The target was dynein light chain from Digenea, possibly a single domain of it.

Target sequence: MDEPETARIKSTDMSESMQSIAVDCCAAACERFKEERDIAKYIKNEFDKRYGGTWQCVVGKNFGCYVTHKKNHFIYFHLYLNAVLLYQADEKQQQQEHRQQHEQF

Starting antibody Fv: VH: QVQLQQSGPRLVRPSQTLSLTCAISGDSISSGINILSWIRQSPSRGLEWLGRTLTSRLQTNKYAVSVESRITVNPDTSRNQFTLQLNSVTPEDTALYYCARIVISLDDPPPRFYWGQGTLVTVSS VL: QSALTQPASVSGSPGQSITISCTGTSSDPGYILYFHWYQQHPDKAPKVLLYEDSNRPSGVSSRFSGSKSGNTASLTISGLQAEDQADYHCQSQGSDNRRVFGGGTKLTVL

Co-folded model of the target and the binder:
């Protein structure tokens, strides 16, 4: 049995316990599934169940990402050969941006 | 069923290193996400969180600012235990030392919490 | 960075509700992510009462509840009982995942 690989966190605003759950969910998914879509579905479903709301997850090898997300509900990390984006969208961010533009008048 | 058993010296001389061990029985330190912490308690300062390590693939250690330059907390998965080392102790490090464990299972969302029995360590000449 | 202030003592009679406050001071707005609460009887290790502001571990009575507003957390004990006489500690968990304990509150059941 090889030594466990450590995740490389690229960007996040999650608490450390949430980050730990995200990376370990990914490890569990990689042991059960080969396809990136199935890995992403597993991680998303576990986060929906554990934290509520509607989570989005993308798994791939090499991609850029930029998303608008709820505060404390975003992580982008690498584990094994997978890059993982996991977040909840922030619907209120659009409303705040529209208000700021109006107030600048 | 799950128990945390502490061991280590009860008397340490100033300037030496305080070393304590927390052994886990009834469960594997490698099962789930484990947050492995040391806390101490004294009449003058109350409870102090000293630091912790993780068994997660997100491996990081965090320490209280007050001891950050002197402390190390390490897991020892092969012996199902974790350790505290506190260097350059002074009489102000005299306290009741506790180990604590938080287990987060991917199958069972509620975390489980465990504390050791406590070890009173005196730092004195 | 954050210091926590709790009252040194609080008292109540059996059947009453009491609330223990815990206020953090922080130079960074939003630094404190969570408050945790611990109960400690004499000569015993602390026991987690509430984690992440308001969650009860298995085996903790629903008489214990928690809330947070800004940098202030509150522990409420309803239906006060003799066995609730103990020390109560709040702990903050910051965005850097460092934790700090408050000074503790001694609850006396009259």
């Amino acid at each position: 049995m090889d030594e466990p690989e450590t995740a490389r966190i690229k960007s996040t605003d999650m608490s450390e316990s949430m980050q730990s759950i995200a990376v370990d969910c990914c490890a569990a998914a990689c042991e059960r599934f080969k396809e990136e879509r199935d890995i992403a579905k597993y991680i998303k479903n576990e986060f929906d169940k554990r934290y509520g709301g509607t989570w989005q997850c993308v798994v791939g090898k090499n991609f850029g990402c930029y998303v608008t997300h709820k505060k404390n509900h975003f992580i982008y990390f690498h584990l094994y050969l997978n890059a993982v984006l996991l977040y909840q969208a922030d619907e209120k961010q659009q409303q705040q941006e529209h208000r700021q533009q109006h107030e600048q008048f | 069923q799950v128990q945390l058993q502490q061991s280590g010296p009860r008397l340490v001389r100033p300037s030496q290193t305080l070393s304590l061990t927390c052994a886990i029985s009834g469960d594997s330190i490698s099962s789930g996400i484990n947050i492995l912490s040391w806390i101490r308690q004294s009449p003058s300062r109350g409870l102090e969180w000293l630091g912790r390590t993780l068994t997660s693939r997100l491996q990081t250690n965090k320490y209280a600012v007050s001891v950050e330059s002197r402390i190390t907390v390490n897991p020892d998965t092969s012996r199902n235990q974790f350790t505290l080392q506190l260097n350059s102790v002074t009489p102000e490090d005299t306290a009741l030392y506790y180990c604590a464990r938080i287990v987060i299972s991917l199958d069972d969302p509620p975390p489980r919490f465990y504390w050791g029995q406590g070890t009173l360590v005196t730092v004195s000449s | 960075q954050s210091a926590l202030t709790q009252p040194a003592s609080v008292s109540g009679s059996p059947g009453q509700s009491i609330t223990i406050s815990c206020t953090g001071t922080s130079s960074d707005p939003g630094y404190i992510l969570y408050f945790h609460w611990y109960q400690q009887h004499p000569d015993k290790a602390p026991k987690v009462l509430l984690y992440e502001d308001s969650n009860r571990p298995s085996g903790v009575s629903s008489r214990f509840s928690g809330s947070k507003s800004g940098n202030t957390a509150s522990l409420t004990i309803s239906g006060l009982q003799a066995e609730d006489q103990a020390d109560y500690h709040c702990q903050s968990q910051g965005s850097d995942n460092r934790r700090v304990f408050g000074g503790g509150t001694k609850l006396t059941v009259l």

The site centered on the target helix running from Glu16 to Ala27, with Glu5, Ala7, Ile9 and Tyr80 alongside. Numbering is sequential along each chain; antibody residues are labeled VH or VL, and unlabeled residues belong to the target. All structures and binding effects here were calculated, and only experiments could confirm them. Each variant was built on the template, the best design up to that point, beginning with the starting Fv.

## Variant 1

VH p.Ile33Tyr replaced a CDR-H1 isoleucine that rested against Ser20, Ile21 and Asp24. Predicted affinity decreased. The variant could not be placed reliably on the target, possibly because the larger ring crowded the helix.

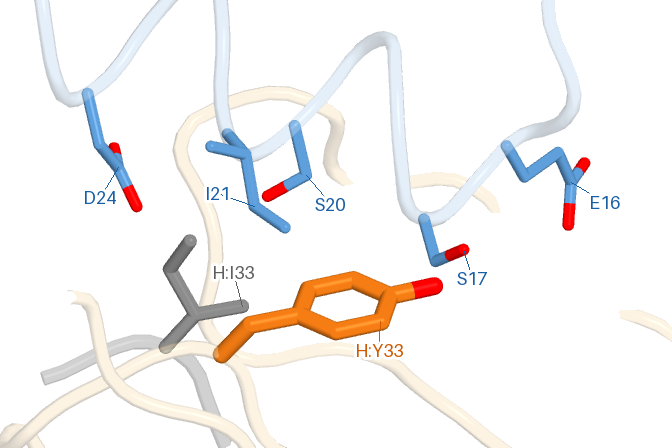
VH p.Ile33Tyr near Ser20, Ile21 and Asp24, with the old side chain gray, the new one orange and target residues blue. Each close-up shows one of several predicted models, with close polar atoms joined by dashes; some don't hold up in repeat predictions, and the text doesn't count them.

## Variant 2

VH p.Gln59Thr shortened a CDR-H2 glutamine that only grazed Thr6. The variant underperformed in silico, and its binding geometry was uncertain. So marginal a contact did not explain the loss.

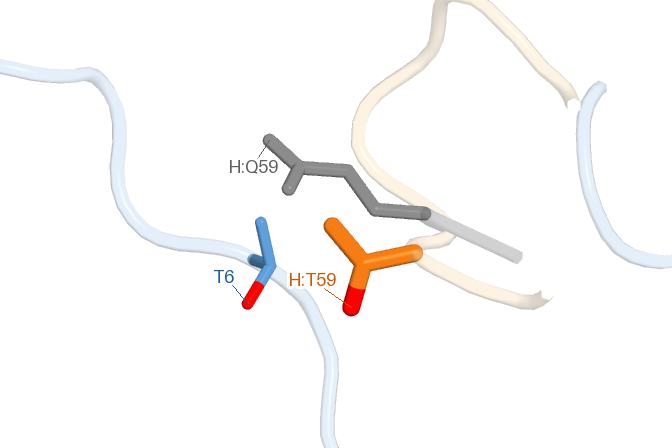
VH p.Gln59Thr beside target Thr6.

## Variant 3

VH p.Leu106Gln put an amide where a CDR-H3 leucine had lain against Asp24 and Cys25. This was computed to be unfavorable. No dependable complex emerged, but a polar group may have been a poor replacement for nonpolar packing.

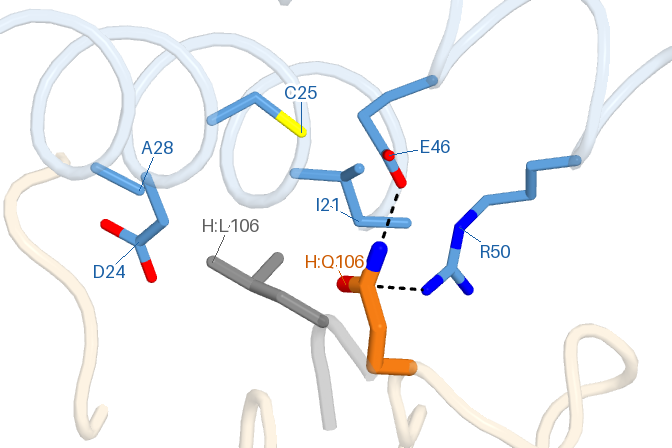
VH p.Leu106Gln with target Ile21, Asp24, Cys25 and Arg50.

## Variant 4

VH p.Ile104Val trimmed a carbon from the CDR-H3 residue touching Ile21. The result was a predicted loss. New contacts could not be assigned, though valine may have been too short to meet Ile21 snugly.

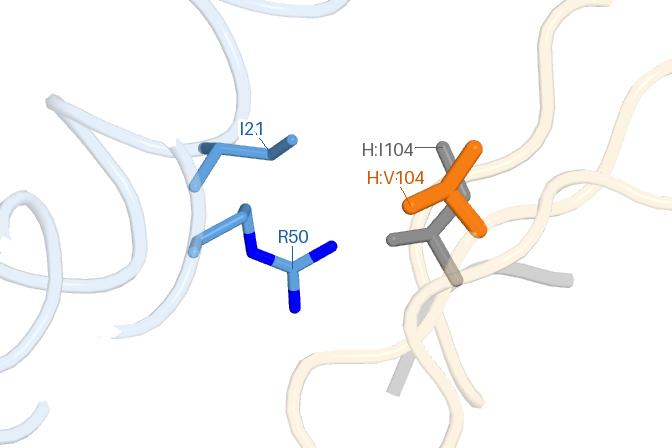
VH p.Ile104Val near target Ile21 and Arg50.

## Variant 5

VH p.Ile33Met and VH p.Leu106Ile changed residues that contacted Ser20, Ile21 and Asp24, and Asp24 and Cys25, respectively. Predicted affinity fell, and the bound arrangement was unclear. Both substitutions were hydrophobic, suggesting that shape also mattered at one or both positions.

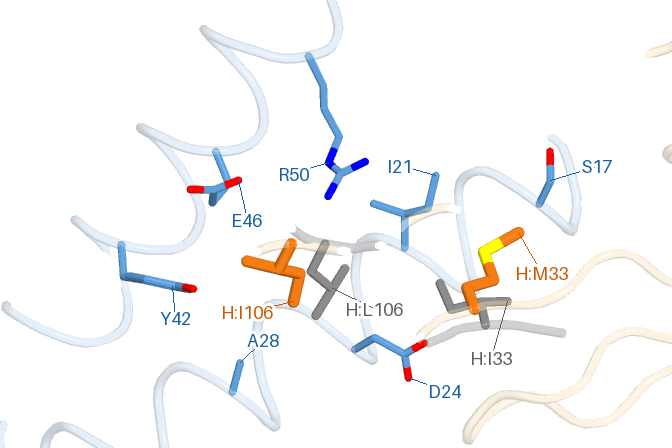
VH p.Ile33Met and VH p.Leu106Ile around target Ser17, Ile21, Asp24 and Ala28.

## Variant 6

VH p.Leu54Asp, VH p.Ser56Asp, VH p.Arg57Phe and VH p.Leu106Thr came together. VH Leu54 had touched Glu16, VH Ser56 had skimmed Ser20 and Asp24, and VH Leu106 had met Asp24 and Cys25. VH Arg57 had lain against Val23 and Ala27, hydrogen bonding to Tyr80 and the Glu5 backbone, while its own backbone bonded to Ala7 and Asp24.

The predicted loss was large, with no credible placement of the Fv. New carboxylates near acidic Glu16 and Asp24 may have been repelled, but no substitution could be singled out.

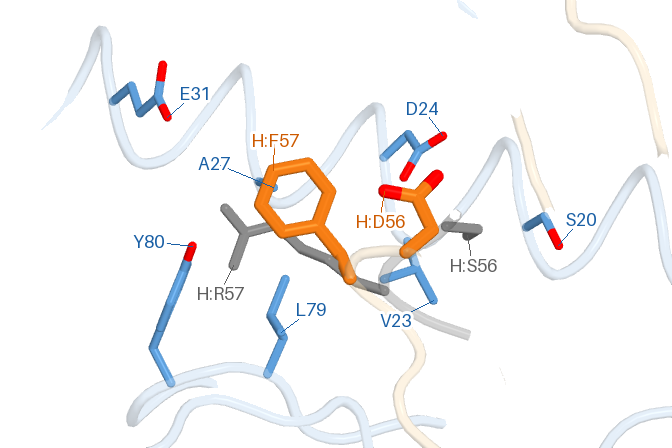
VH p.Arg57Phe and VH p.Ser56Asp near target Ser20, Val23, Asp24 and Tyr80.

## Variant 7

VH p.Leu58Thr altered a CDR-H2 leucine nestled among Ile9, Gln19 and Ser20. It underperformed the template in silico. Its contacts were unresolved; the smaller, more polar threonine probably filled this space less well.

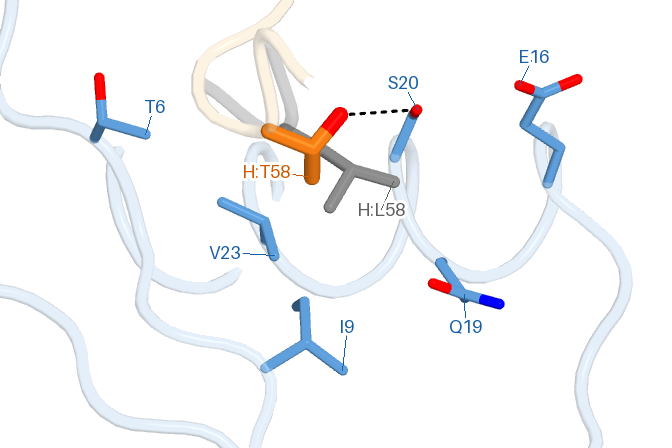
VH p.Leu58Thr among target Ile9, Gln19, Ser20 and Val23.

## Variant 8

This variant combined VH p.Ser56Asn, VH p.Ile104Tyr, VL p.Tyr34Gln and VL p.Glu52Thr. VH Ile104 had pressed on Ile21, while the others made glancing contacts: VH Ser56 with Ser20 and Asp24, VL Tyr34 with Ser15, and VL Glu52 with Ser17. The set was computed to be unfavorable and gave no trustworthy complex. A poor fit of tyrosine against Ile21 was one of several possible causes.

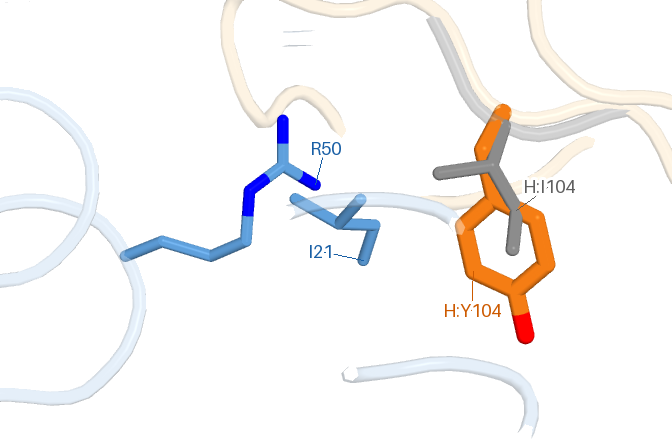
VH p.Ile104Tyr near target Ile21 and Arg50, with the two designs superimposed.

## Variant 9

VH p.Arg57Gln shortened the residue that reached Glu5, Val23, Ala27 and Tyr80, while VL p.Asn97Tyr replaced a CDR-L3 asparagine hydrogen bonded to the Glu16 backbone. Predicted affinity decreased, leaving the starting Fv as the template. The interface could not be modeled with confidence, and either substitution might have broken polar contacts.

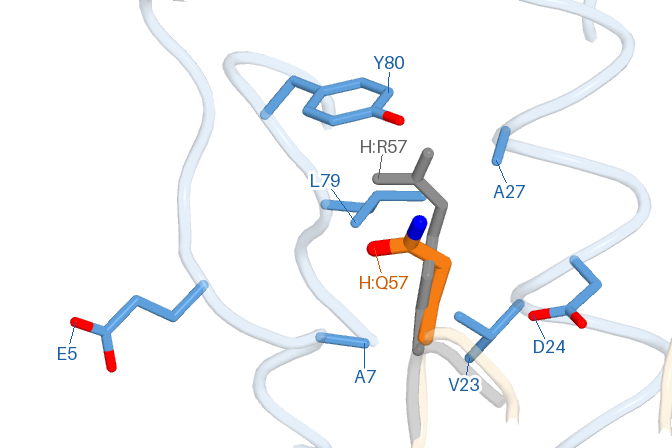
VH p.Arg57Gln with target Glu5, Ala7, Asp24 and Tyr80.

## Variant 10

VH p.Arg57Tyr alone replaced the arginine that spanned Glu5, Val23, Ala27 and Tyr80. It outperformed the template in silico and took its place.

Tyrosine kept the backbone hydrogen bonds to Ala7 and Asp24 and still bonded to Tyr80. The bond to the Glu5 backbone disappeared, but the residue now packed against Glu5, Asp24 and Leu79 as well as Val23 and Ala27. This largely nonpolar patch apparently suited a ring that could also hydrogen bond. Phenylalanine had appeared only alongside other substitutions, so the value of the hydroxyl was not established.

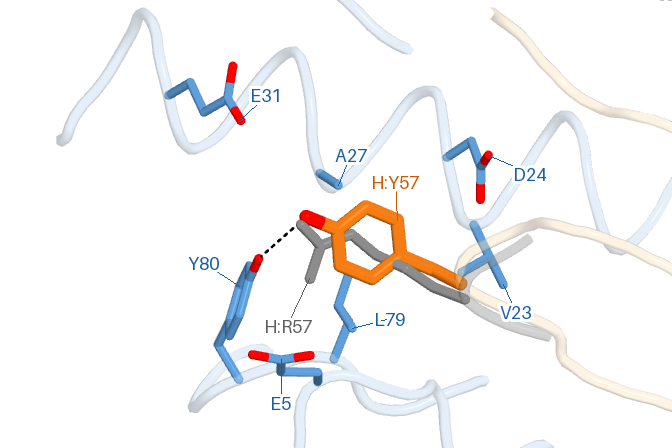
VH p.Arg57Tyr among target Val23, Ala27, Leu79 and Tyr80.

## Variant 11

VH p.Asp107Thr in CDR-H3 and VL p.Arg99Trp in CDR-L3 removed charged residues that had no lasting contact with the target. The pair brought a predicted gain and was carried forward.

VL Trp99 hydrogen bonded to Glu16, VH Thr107 brushed Arg50, and VH Gln59 lost packing against Thr6. The indole NH is a suitable donor for a carboxylate and may have contributed, although neither substitution was tested alone.

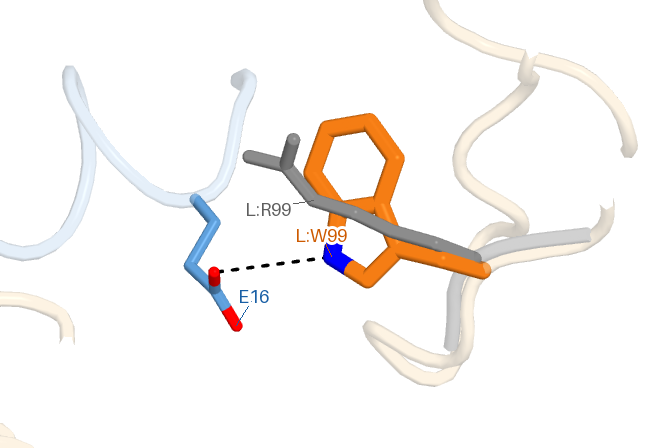
VL p.Arg99Trp beside target Glu16, with the two designs superimposed.

## Variant 12

VL p.Gln93Ser shortened a CDR-L3 glutamine that, in this template, lay against Ser15 and Glu16 and hydrogen bonded to the Met14 and Glu16 backbones. The substitution was computed to be unfavorable and was dropped. Serine made no persistent target contact, probably because it could not reach as far.

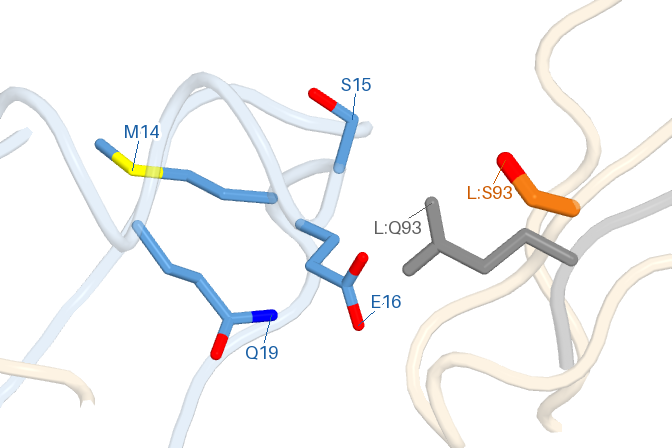
VL p.Gln93Ser near target Met14, Ser15 and Glu16.

## Variant 13

VH p.Gln59Gly accompanied VL p.Ile32Thr, VL p.Asp96Asn and VL p.Arg98Lys. VH Gln59 had grazed Thr6, and none of these VL residues had consistently touched the target. Predicted affinity increased, and all four substitutions entered the template.

VH Gly59 still grazed Thr6, VL Thr32 lightly touched Asn72, and VL Asn96 and VL Lys98 remained unengaged. However, the unchanged VL Tyr34 gained hydrogen bonds to Asn72 and the Asp13 and Ser15 backbones. The benefit may therefore have been indirect, through the seating of CDR-L1, and could not be traced to one substitution.

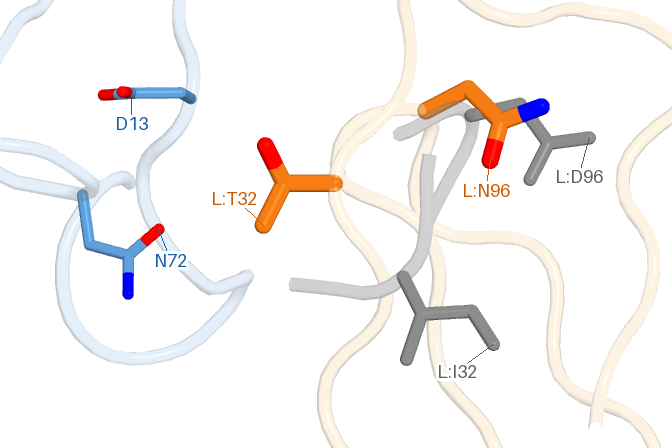
VL p.Ile32Thr and VL p.Asp96Asn with target Asp13 and Asn72.

## Variant 14

VH p.Gly59Phe added a bulky ring where glycine had scarcely met Thr6. A predicted loss followed, so glycine stayed. Phenylalanine packed against Thr6, but VL Tyr34 lost hydrogen bonds to Asn72 and the Asp13 backbone. Extra bulk on VH may have shifted the Fv at the expense of VL contacts.

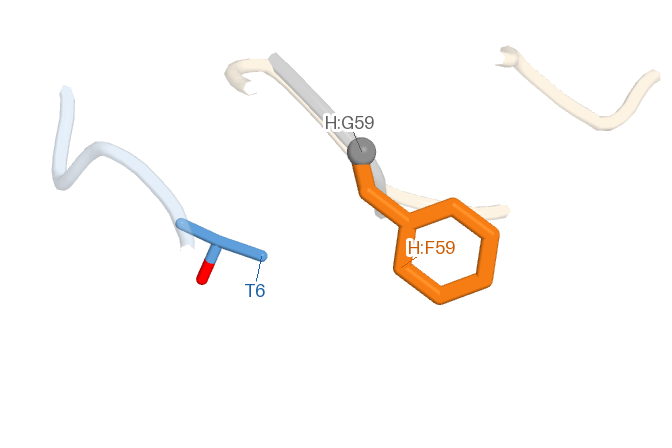
VH p.Gly59Phe beside target Thr6.

## Variant 15

VH p.Tyr57Arg, VH p.Leu58Ile, VL p.Thr32Gly and VL p.Gln93Ser were combined. VH Tyr57 had covered Val23, Asp24, Ala27 and Leu79, and VH Leu58 had contacted Ile9, Gln19 and Ser20. VL Thr32 had brushed Asn72, while VL Gln93 had engaged Ser15 and Glu16. The variant underperformed by a wide margin in silico and was set aside.

VH Arg57 kept the hydrogen bonds but packed only against Pro4 and Ala27. VH Ile58 exchanged Ile9 for Glu16 and Val23, VL Ser93 disengaged, and VL Tyr34 lost contacts with Asp13, Met14 and Ser15. Losses across both chains probably outweighed a new backbone bond from VL Gly32 to Asn72 and packing of VL Tyr31 against Asp13.

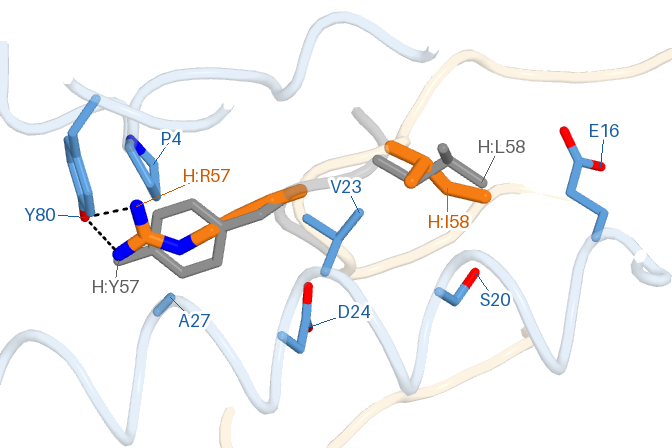
VH p.Tyr57Arg and VH p.Leu58Ile near target Pro4, Glu16, Val23 and Tyr80.

## Variant 16

VH p.Pro110Asn replaced a CDR-H3 proline that had no sustained target contact. It was computed to be favorable and was kept.

Asparagine did not engage the target either. Elsewhere, VH Leu106 gained packing against Cys25 and lost a backbone bond to Arg50, while VL Tyr31 settled against Asp13 and hydrogen bonded to the Met14 backbone. Removing proline's backbone constraint may have let the loops adjust.

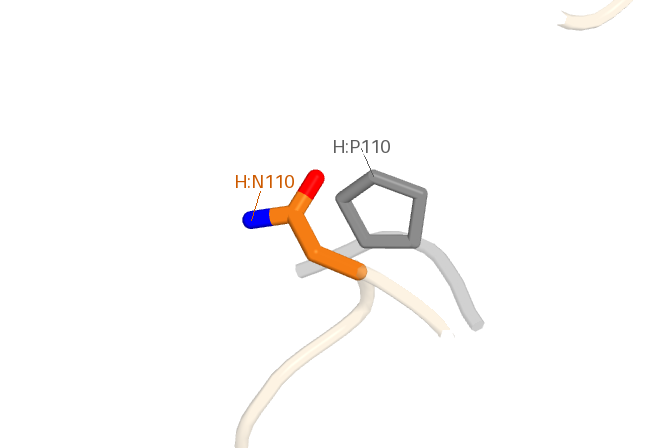
VH p.Pro110Asn, with no target residue near enough to be shown.

## Overall best design

Variant 16 far outperformed the starting Fv in silico. It carried p.Arg57Tyr, p.Gln59Gly, p.Asp107Thr and p.Pro110Asn in VH, and p.Ile32Thr, p.Asp96Asn, p.Arg98Lys and p.Arg99Trp in VL.

Final sequence: VH: QVQLQQSGPRLVRPSQTLSLTCAISGDSISSGINILSWIRQSPSRGLEWLGRTLTSYLGTNKYAVSVESRITVNPDTSRNQFTLQLNSVTPEDTALYYCARIVISLTDPNPRFYWGQGTLVTVSS VL: QSALTQPASVSGSPGQSITISCTGTSSDPGYTLYFHWYQQHPDKAPKVLLYEDSNRPSGVSSRFSGSKSGNTASLTISGLQAEDQADYHCQSQGSNNKWVFGGGTKLTVL

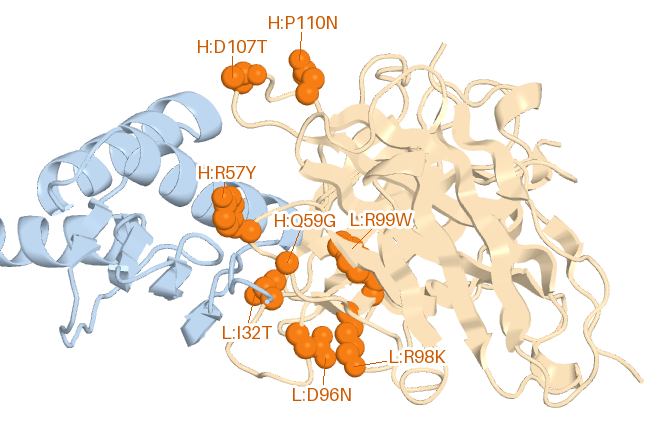
The final complex, with the target pale blue, the Fv pale orange and side chains that differ from the start as orange spheres.

## What the predictions favored

Along the target helix, the predictions favored closely fitted aliphatic side chains: VH Ile33, VH Ile104 and VH Leu106 around Ile21, and VH Leu58 against Ile9, Gln19 and Ser20. At VH position 57 they preferred tyrosine, which combined packing against Val23, Ala27 and Leu79 with a bond to Tyr80.

Around Glu16, the modeled interface relied on polar partners: a salt bridge from VH Arg52, hydrogen bonds from VL Trp99 and the long VL Gln93, and VL Asn97 bonding to Gln19. VL Tyr31 and VL Tyr34 held the backbone of the adjoining Asp13 to Ser15 loop.

The predictions argued against shrinking, enlarging or adding polarity to the aliphatic contacts, shortening VL Gln93, and placing threonine or phenylalanine at VH position 59. Less certainly, they disfavored acidic residues near Glu16 and Asp24. Apart from VH Tyr57, the predicted gains came from positions that had previously made little or no contact, with the aliphatic residues on the helix left in place.